# Side-chain choices for an antibody against a DUF3887 protein

A methionine, set between glycines in a loop, marks the site considered here on the DUF3887 domain-containing protein from Myroides. The binder is an antibody Fv. Its heavy-chain and light-chain residues are labelled HC and LC and numbered sequentially along each chain, without an antibody numbering scheme.

Target sequence: MKKNIYLLILILLGSIQGFSQDMTKMSDEEIIKKSKEIAFNYINTDSFFNNSRVDNDMIVKTKVFLIKKEDEILKGNSNYKEGDKLIYIAYYRIDITQIPQAVIYIRLKDSKLVSKMRGTDGMGLDL

Starting design: VH: EVQLVQSGAEVKKPGASVKVSCKASGYSFRIFAHHWVRQAPGQGLEWIGGIFPLLDITKYRRKFQGRVTMTADTSTSTVYMELSSLRSEDTAVYYCTREGVLRGSYVFDYWGQGTLVTVSS VL: DVQVTQSPSSLSASVGDRVTITCRSSQSLLLNKENIQLSWYLHKPGKAPQLLIYGASNRASGVPDRFSGSGSGTDFTLTISSLQPEDFATYYCLQLLQYPNTFGQGTKVEIK

This is the structural model for those sequences.
Amino acid sequence: MKKNIYLLILILLGSIQGFSQDMTKMSDEEIIKKSKEIAFNYINTDSFFNNSRVDNDMIVKTKVFLIKKEDEILKGNSNYKEGDKLIYIAYYRIDITQIPQAVIYIRLKDSKLVSKMRGTDGMGLDL
Amino acid sequence: EVQLVQSGAEVKKPGASVKVSCKASGYSFRIFAHHWVRQAPGQGLEWIGGIFPLLDITKYRRKFQGRVTMTADTSTSTVYMELSSLRSEDTAVYYCTREGVLRGSYVFDYWGQGTLVTVSS
Amino acid sequence: DVQVTQSPSSLSASVGDRVTITCRSSQSLLLNKENIQLSWYLHKPGKAPQLLIYGASNRASGVPDRFSGSGSGTDFTLTISSLQPEDFATYYCLQLLQYPNTFGQGTKVEIK
């Protein structure tokens, strides 16, 4: 039972993205769609989000942006650096419009998660 | 060190506009929401609105809708508040502040020094 | 909109007195069954507001032990256990759960 579930997870990871998939040449629509799939699956399977799961009825806000020098210096030891292109994905409850339920940052060059936050962690590029 | 430094005092006539600046330093500016709060003489603190620079999202208190515009310049880490069609009731000290989080609780953790705007004939 | 009502509007007290200020929200300020989005601020003339209490009951850094907060859900209190001369100020509660963010009306504490 557990081995079959683990194998299914590995197959899904391989079929969805392959390892280190580069999204920088995709259209904006494709980047958003793929990044939302990665974020949704991560938020709903990772123990970090045990009290902050999300669903398809929530409002999703996304933004592609370039890491600037000020972002790198303030973090110091992050998995990103100046010039990296990231996508911000935030889920908001309809009834709580100021505080996101969950936030994921994904680096476009390799589709890797570089930061995650629950609404209770605040807004930052910390890991 | 986190700092918010505001532009200097302004004297305006009714019907004019004022634009107050708030320069941030010591943190990743564009991933924090920033807010403007004012206090008129003899009155309490009043939230005007806020801006989240990363998503370019603004929210304004209804009474200011249509008269206030908040913008952010990420290249200078500066937020602006412009208030138009000024009235004598808009005479107040205007504060910028940062929305922070402490152990899961949202707060206004850092404040600018305030900018006195005086509207008089 | 979330309404936050503060009481009293003003009070006079002597040095050493215990002072209690209340704040009531029109709806629960609890986020995810865990974190309360109610904070208290001190405001002195000519100075920026200063955070005193976050999450209803936690003192911010550098805030003296005589300040304490309590409450959950909709009813909150700020207590100054032994009023000092420097505590002359106006105190505000604030909700940061939803827009529009709303302050209480303020409580002016006069030392007398």
């Amino acid at each position: 039972m557990k081995k079959n579930i683990y194998l299914l997870i590995l197959i899904l990871l391989g079929s969805i993205q392959g390892f280190s998939q580069d999204m920088t040449k995709m259209s904006d629509e494709e980047i958003i769609k793929k990044s939302k799939e990665i974020a949704f699956n991560y938020i709903n399977t990772d123990s970090f989000f045990n009290n902050s799961r999300v669903d398809n009825d929530m409002i999703v806000k996304t933004k592609v942006f370039l890491i600037k020098k000020e972002d790198e210096i303030l973090k110091g030891n992050s998995n990103y650096k100046e010039g990296d292109k990231l996508i911000y994905i935030a889920y908001y409850r309809i009834d709580i419009t100021q505080i996101p339920q969950a936030v994921i940052y994904i680096r476009l060059k390799d589709s890797k998660l570089v930061s995650k936050m629950r609404g209770t962690d605040g807004m930052g590029l910390d890991l | 060190e986190v700092q918010l430094v505001q532009s200097g005092a302004e004297v305006k006539k009714p019907g004019a506009s004022v634009k107050v600046s708030c320069k941030a330093s010591g943190y990743s500016f564009r991933i924090f929401a920033h807010h403007w709060v004012r206090q008129a003489p003899g009155q309490g603190l009043e939230w005007i609105g806020g801006i989240f620079p990363l998503l370019d999202i603004t929210k304004y208190r209804r009474k200011f809708q249509g008269r206030v515009t908040m913008t952010a310049d990420t290249s200078t880490s500066t937020v602006y508040m412009e208030l138009s069609s000024l009235r004598s009731e808009d005479t107040a000290v205007y504060y910028c502040t940062r929305e922070g989080v402490l152990r899961g609780s949202y707060v206004f953790d850092y404040w600018g020094q305030g900018t006195l705007v005086t509207v008089s004939s | 909109d979330v309404q936050v009502t503060q009481s009293p509007s003003s009070l006079s007290a002597s040095v050493g007195d215990r002072v209690t200020i209340t704040c009531r929200s029109s709806q629960s300020l609890l986020l995810n069954k865990e974190n309360i989005q109610l904070s208290w601020y001190l405001h002195k003339p000519g100075k920026a507001p200063q955070l005193l209490i976050y999450g209803a009951s936690n003192r911010a850094s550098g805030v003296p032990d005589r300040f304490s907060g309590s409450g959950s859900g909709t009813d909150f209190t700020l207590t100054i256990s032994s009023l000092q001369p420097e505590d002359f100020a106006t105190y505000y509660c604030l909700q940061l759960l939803q827009y529009p963010n709303t302050f209480g009306q303020g409580t002016k504490v006069e030392i007398k």

All structures and binding effects below come from computation, and none was measured. Each trial alters the template, meaning the best design so far, and is judged against it.

## 1. HC Arg30 to Glu

What follows from reversing a charge in CDR-H1, changing HC Arg30 to Glu?

Prediction: The substitution is predicted to impair binding severely. The arginine forms a salt bridge with target Asp71 and a hydrogen bond to the backbone of target Leu66, although it lies near the positive target Lys68. Glutamate would plausibly lose these bonds and repel the aspartate, but the variant cannot be placed reliably, so its contacts are unknown. The template keeps arginine.

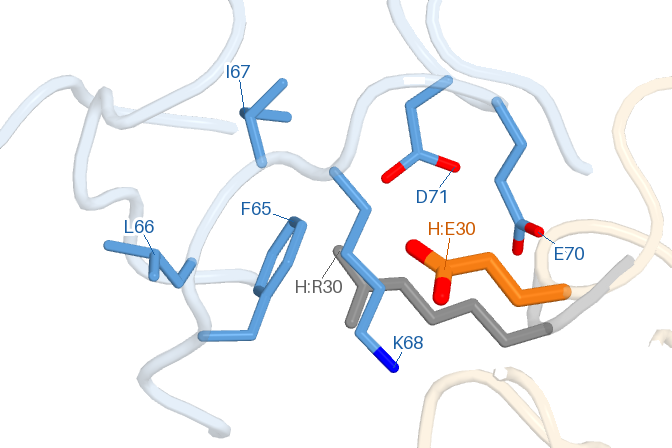
HC Arg30 to Glu, overlaid on the template's pose, with the old side chain in gray, the new one in orange and target residues including Leu66, Lys68 and Asp71 in blue. These views use one predicted model apiece and draw its polar contacts as dashes; the text follows the consensus of the predictions, so the two can differ.

## 2. HC Tyr106 to Phe

How does CDR-H3 respond when HC Tyr106 to Phe removes a hydroxyl?

Prediction: This change is predicted to impair binding. Tyrosine rests against target Ile99 and hydrogen-bonds to the backbone of target Gly119. Phenylalanine touches target Ile99, Gly122 and Met123 but cannot make that bond, which suggests that the hydroxyl is worth more than the added packing. Tyrosine stays.

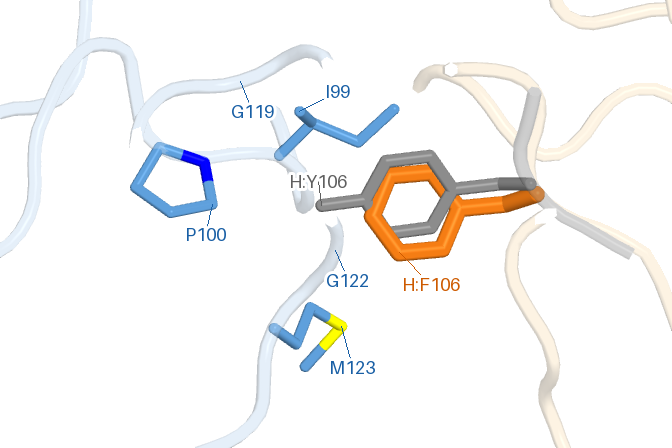
HC Tyr106 to Phe, with target Ile99, Gly119, Gly122 and Met123.

## 3. LC Gln98 to Tyr

What does an aromatic ring do in CDR-L3, introduced by LC Gln98 to Tyr?

Prediction: Modelled binding is essentially unchanged. Glutamine's hydrogen bond to the backbone of target Asp95 gives way to packing against target Asp95 and Ile96. Elsewhere, HC Glu99 loses its hydrogen bond to target Gln98. Gains and losses may roughly cancel, and the template stands.

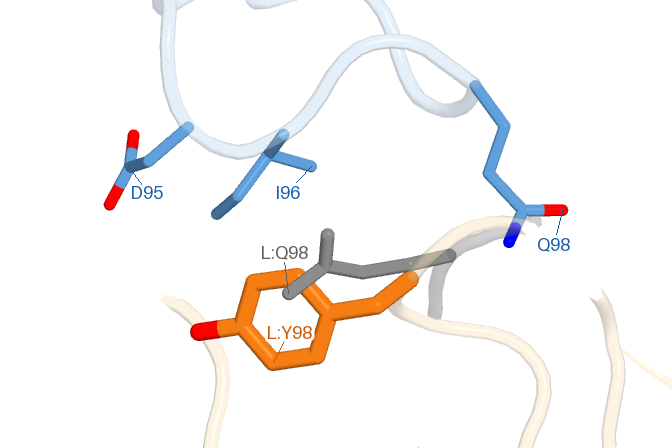
LC Gln98 to Tyr, with target Asp95, Ile96 and Gln98.

## 4. HC Leu55 to Glu and HC Tyr106 to Leu

What is the joint effect of HC Leu55 to Glu in CDR-H2 and HC Tyr106 to Leu in CDR-H3?

Prediction: Together they are predicted to impair binding. HC Leu55 lies against target Lys63 and Tyr88, whereas glutamate forms a salt bridge with target Lys61 and hydrogen bonds with target Tyr88 and Tyr92. HC Asp56 also pairs with target Lys63. HC Leu106 touches target Gln98 and Ile99 but lacks the bond to target Gly119. That loss echoes trial 2 and may outweigh the new polar contacts, though neither substitution is tested alone. Neither is kept.

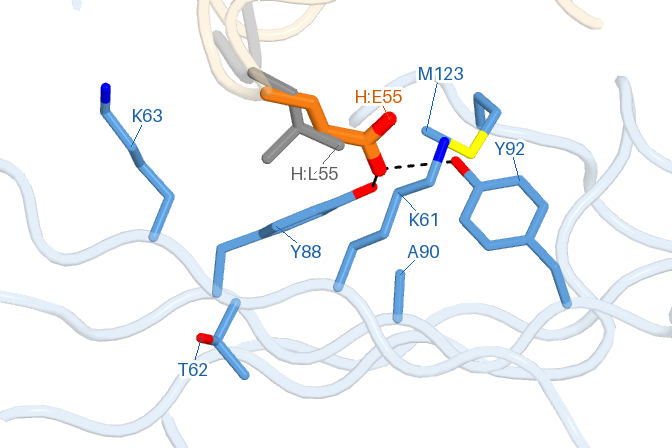
HC Leu55 to Glu, with target Lys61, Lys63, Tyr88 and Tyr92.

## 5. LC Gln98 to Glu

Does it matter if LC Gln98 to Glu puts an acid in place of the CDR-L3 amide?

Prediction: Little change in binding is expected. The bond to target Asp95 disappears, while the backbones of LC Glu98 and LC Tyr99 hydrogen-bond to target Gln98, which again loses its bond to HC Glu99. With amide, ring and acid faring alike, this position seems permissive. Glutamine remains.

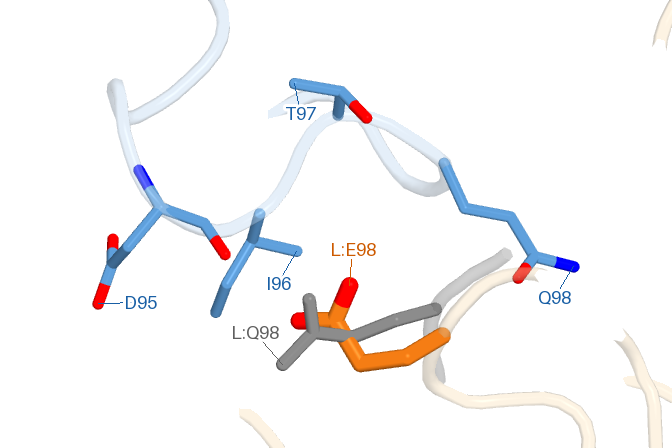
LC Gln98 to Glu, beside target Asp95 through Gln98.

## 6. LC Leu96 to Ala

What happens when LC Leu96 to Ala shortens a CDR-L3 side chain?

Prediction: Computed binding stays about level. Both leucine and alanine only graze target Gln98 and Ile99, so there is probably little packing to lose. The template retains leucine.

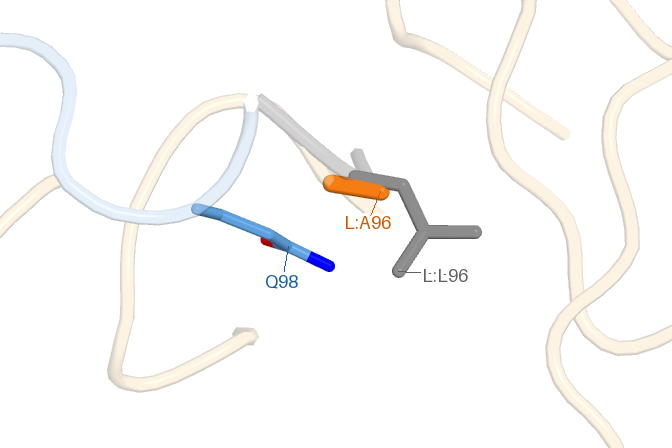
LC Leu96 to Ala, with target Gln98.

## 7. HC Arg30 to Trp

How does a large neutral ring fare in CDR-H1, with HC Arg30 to Trp?

Prediction: Tryptophan is predicted to impair binding greatly. It cannot reproduce arginine's salt bridge to target Asp71, and no dependable pose emerges to show what it does instead. Since a neutral replacement is very costly too, repulsion alone is an unlikely explanation at this position; arginine's own bonds probably matter. Arginine is retained.

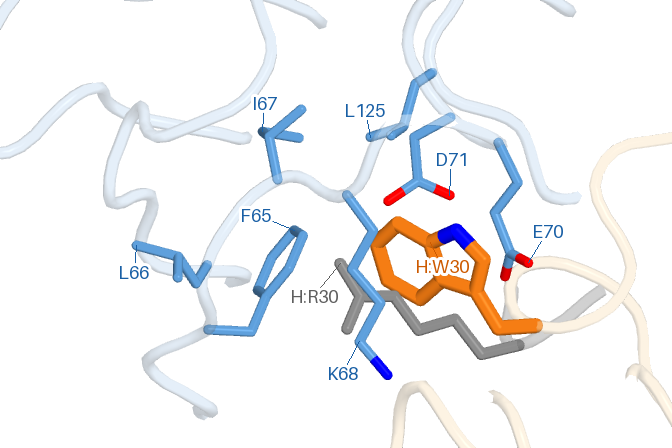
HC Arg30 to Trp, overlaid on the template's pose near target Leu66, Lys68 and Asp71.

## 8. HC Ile31 to Phe

What comes of exchanging a branched CDR-H1 side chain for a ring, HC Ile31 to Phe?

Prediction: The exchange is predicted to improve binding. Isoleucine contacts target Gly124, while phenylalanine reaches target Phe65 and Leu125. The longer side chain likely covers more hydrophobic surface, and the gain comes despite LC Gln98 losing its bond to target Asp95. This variant becomes the template.

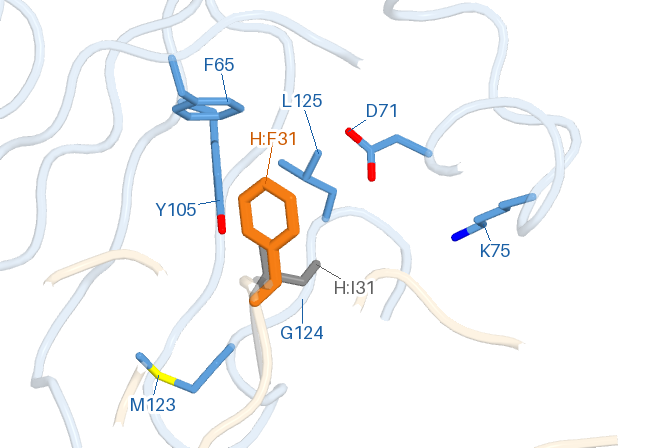
HC Ile31 to Phe, with target Phe65, Tyr105, Gly124 and Leu125.

## 9. HC Ala33 to Pro and LC Leu31 to Tyr

How do HC Ala33 to Pro in CDR-H1 and LC Leu31 to Tyr in CDR-L1 act together?

Prediction: The pair is predicted to improve binding. Alanine has no consistent contact, whereas proline sits against target Met123. Tyrosine preserves leucine's packing with target Ile99 and Thr120, adds target Ile96 and hydrogen-bonds to target Gln101. Elsewhere, LC Leu97 meets target Ile96, and HC Phe52 leaves target Met123. Either proline's compact ring or tyrosine's reach and hydroxyl could help, and their shares cannot be separated. Both enter the template.

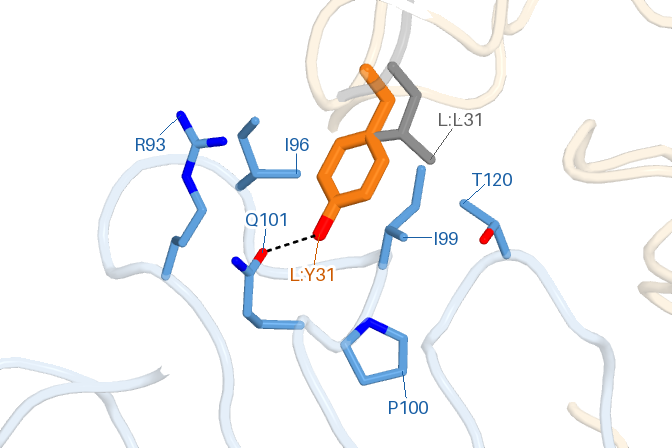
LC Leu31 to Tyr, with target Ile96, Ile99, Gln101 and Thr120.

## 10. LC Asn32 to Gln

What does lengthening a CDR-L1 amide do, as in LC Asn32 to Gln?

Prediction: The effect on predicted binding is negligible. Asparagine only brushes target Asn51, Arg93 and Gln101. Glutamine hydrogen-bonds to target Ser52, Gln101 and the Asn51 backbone, but these bonds may merely repay the cost of shedding water and ordering a longer side chain. Asparagine stays.

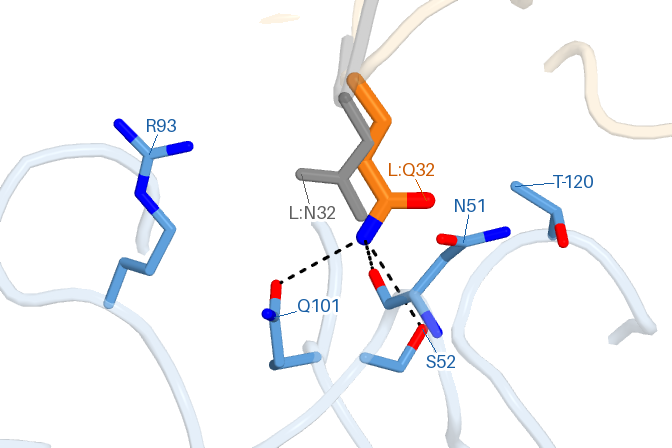
LC Asn32 to Gln, with target Asn51, Ser52 and Gln101.

## 11. HC Phe31 to Arg

What if HC Phe31 to Arg replaces the CDR-H1 ring with a long, charged side chain?

Prediction: Binding is expected to remain much the same. In the template, phenylalanine nestles among target Phe65, Tyr105, Gly124 and Leu125. Arginine keeps the Leu125 contact and hydrogen-bonds to target Tyr80 and the Asp71 backbone, while other HC contacts shift. Both residues reach target Leu125, which isoleucine does not, so reach may matter more than aromaticity. Phenylalanine is kept.

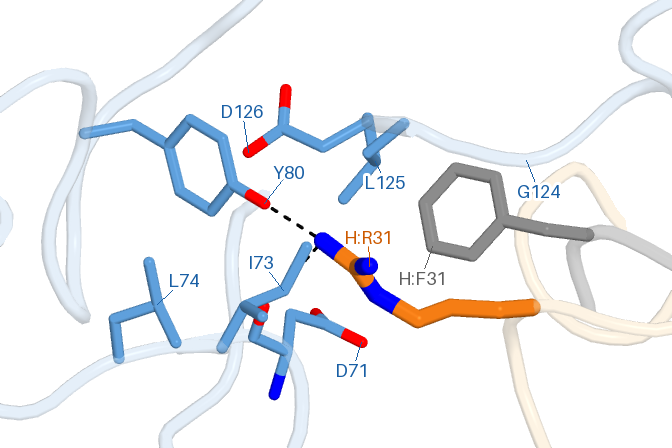
HC Phe31 to Arg, with target Asp71, Tyr80 and Leu125.

## 12. HC Pro33 to Leu

How does CDR-H1 take a larger, more flexible residue, HC Pro33 to Leu?

Prediction: Leucine is predicted to impair binding. Proline's contact with target Met123 vanishes with no lasting replacement, and HC Ser28 loses a hydrogen bond to target Asp71. Proline may fit the space better or hold the loop in a useful shape. It stays, although this comparison does not establish its advantage over alanine.

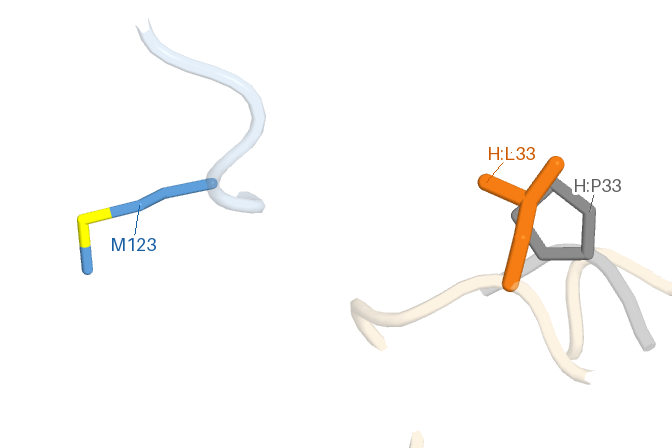
HC Pro33 to Leu, with target Met123.

## 13. LC Tyr99 to Phe

What is the effect of removing a CDR-L3 hydroxyl through LC Tyr99 to Phe?

Prediction: Removing it is predicted to impair binding. Both rings lean on target Gln98, and phenylalanine adds packing and a backbone hydrogen bond with target Thr97. Contacts also return between HC Phe52 and target Met123, and between LC Gln98 and target Asp95. These gains leave the result unexplained. The template keeps tyrosine.

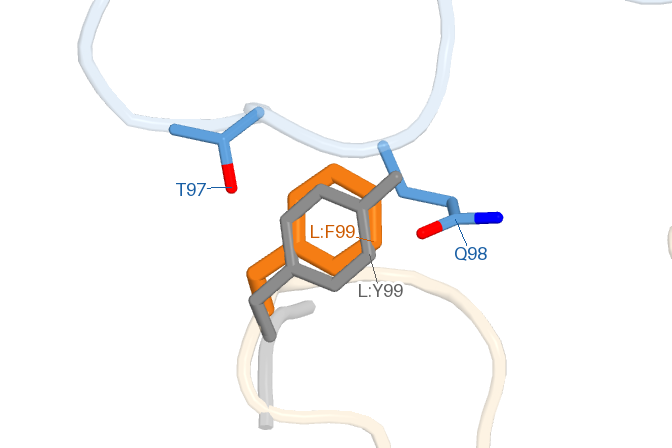
LC Tyr99 to Phe, with target Thr97 and Gln98.

## 14. HC Ile57 to Asp

What happens when HC Ile57 to Asp places an acid in CDR-H2?

Prediction: Aspartate is predicted to improve binding. Isoleucine simply lies against target Lys61, whereas aspartate forms a salt bridge with it. Matching the lysine's charge is the likely benefit, and the substitution is carried forward.

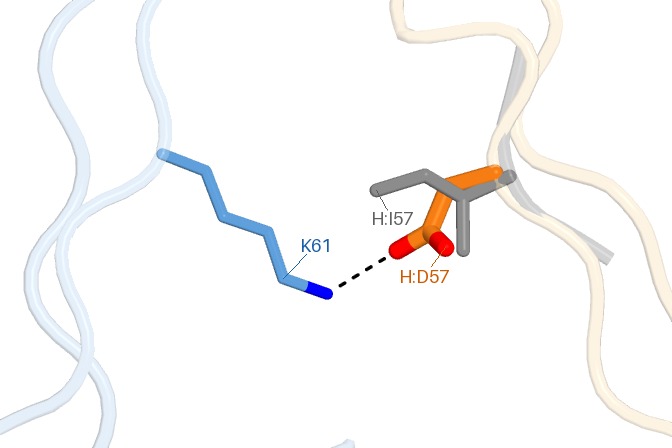
HC Ile57 to Asp, with target Lys61.

## 15. HC Glu99 to Val

What happens when HC Glu99 to Val takes an acid out of CDR-H3?

Prediction: This substitution is predicted to improve binding. Valine keeps glutamate's contact with target Met123 and gives up its hydrogen bond to target Gln98. That glutamine now touches HC Tyr106 and bonds to the LC Leu96 backbone, while LC Asn32 bonds to target Gln101. A small nonpolar group probably suits the methionine's surroundings better than a charge. Valine joins the template.

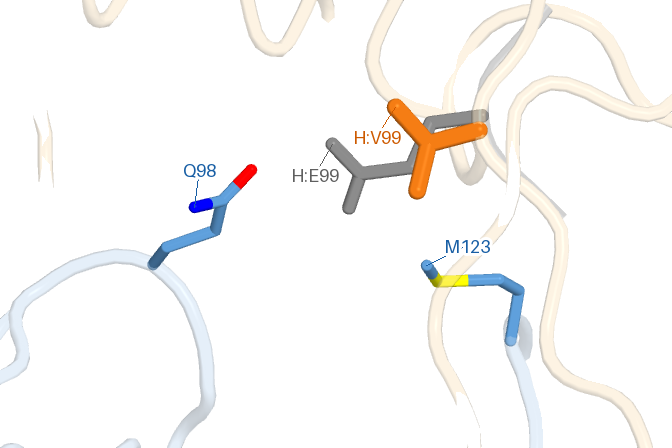
HC Glu99 to Val, with target Gln98 and Met123.

## What the target wants from a binder

The highest-ranked design is the variant from trial 15, predicted to bind far better than the start. It differs by HC Phe31, Pro33, Asp57 and Val99, and by LC Tyr31.

Final design: VH: EVQLVQSGAEVKKPGASVKVSCKASGYSFRFFPHHWVRQAPGQGLEWIGGIFPLLDDTKYRRKFQGRVTMTADTSTSTVYMELSSLRSEDTAVYYCTRVGVLRGSYVFDYWGQGTLVTVSS VL: DVQVTQSPSSLSASVGDRVTITCRSSQSLLYNKENIQLSWYLHKPGKAPQLLIYGASNRASGVPDRFSGSGSGTDFTLTISSLQPEDFATYYCLQLLQYPNTFGQGTKVEIK

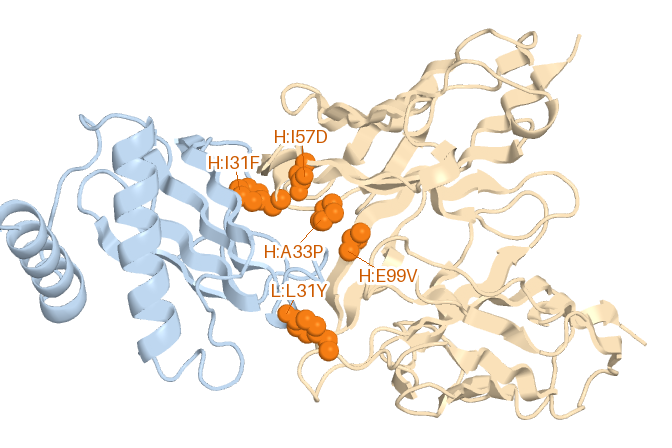
The whole final complex, with the target in pale blue, the binder in pale orange and side chains that differ from the start as orange spheres.

Around target Met123, the predictions favor compact nonpolar residues, HC Pro33 and Val99, together with HC Tyr106, whose hydroxyl can reach the target Gly119 backbone. At HC position 31 they favor a side chain long enough to meet target Leu125, either phenylalanine or arginine. Charges are favored where they have partners: HC Arg30 with target Asp71, and HC Asp57 with target Lys61.

Along target Ile96 to Gln101, the favored design uses LC Tyr99 and LC Tyr31, the latter tested only in a pair. LC positions 32, 96 and 98 tolerate the substitutions tried.

The predictions argue most strongly against replacing HC Arg30. They also disfavor removing the hydroxyl of HC Tyr106 or LC Tyr99, placing leucine at HC position 33, and keeping glutamate at HC position 99 beside the target's methionine.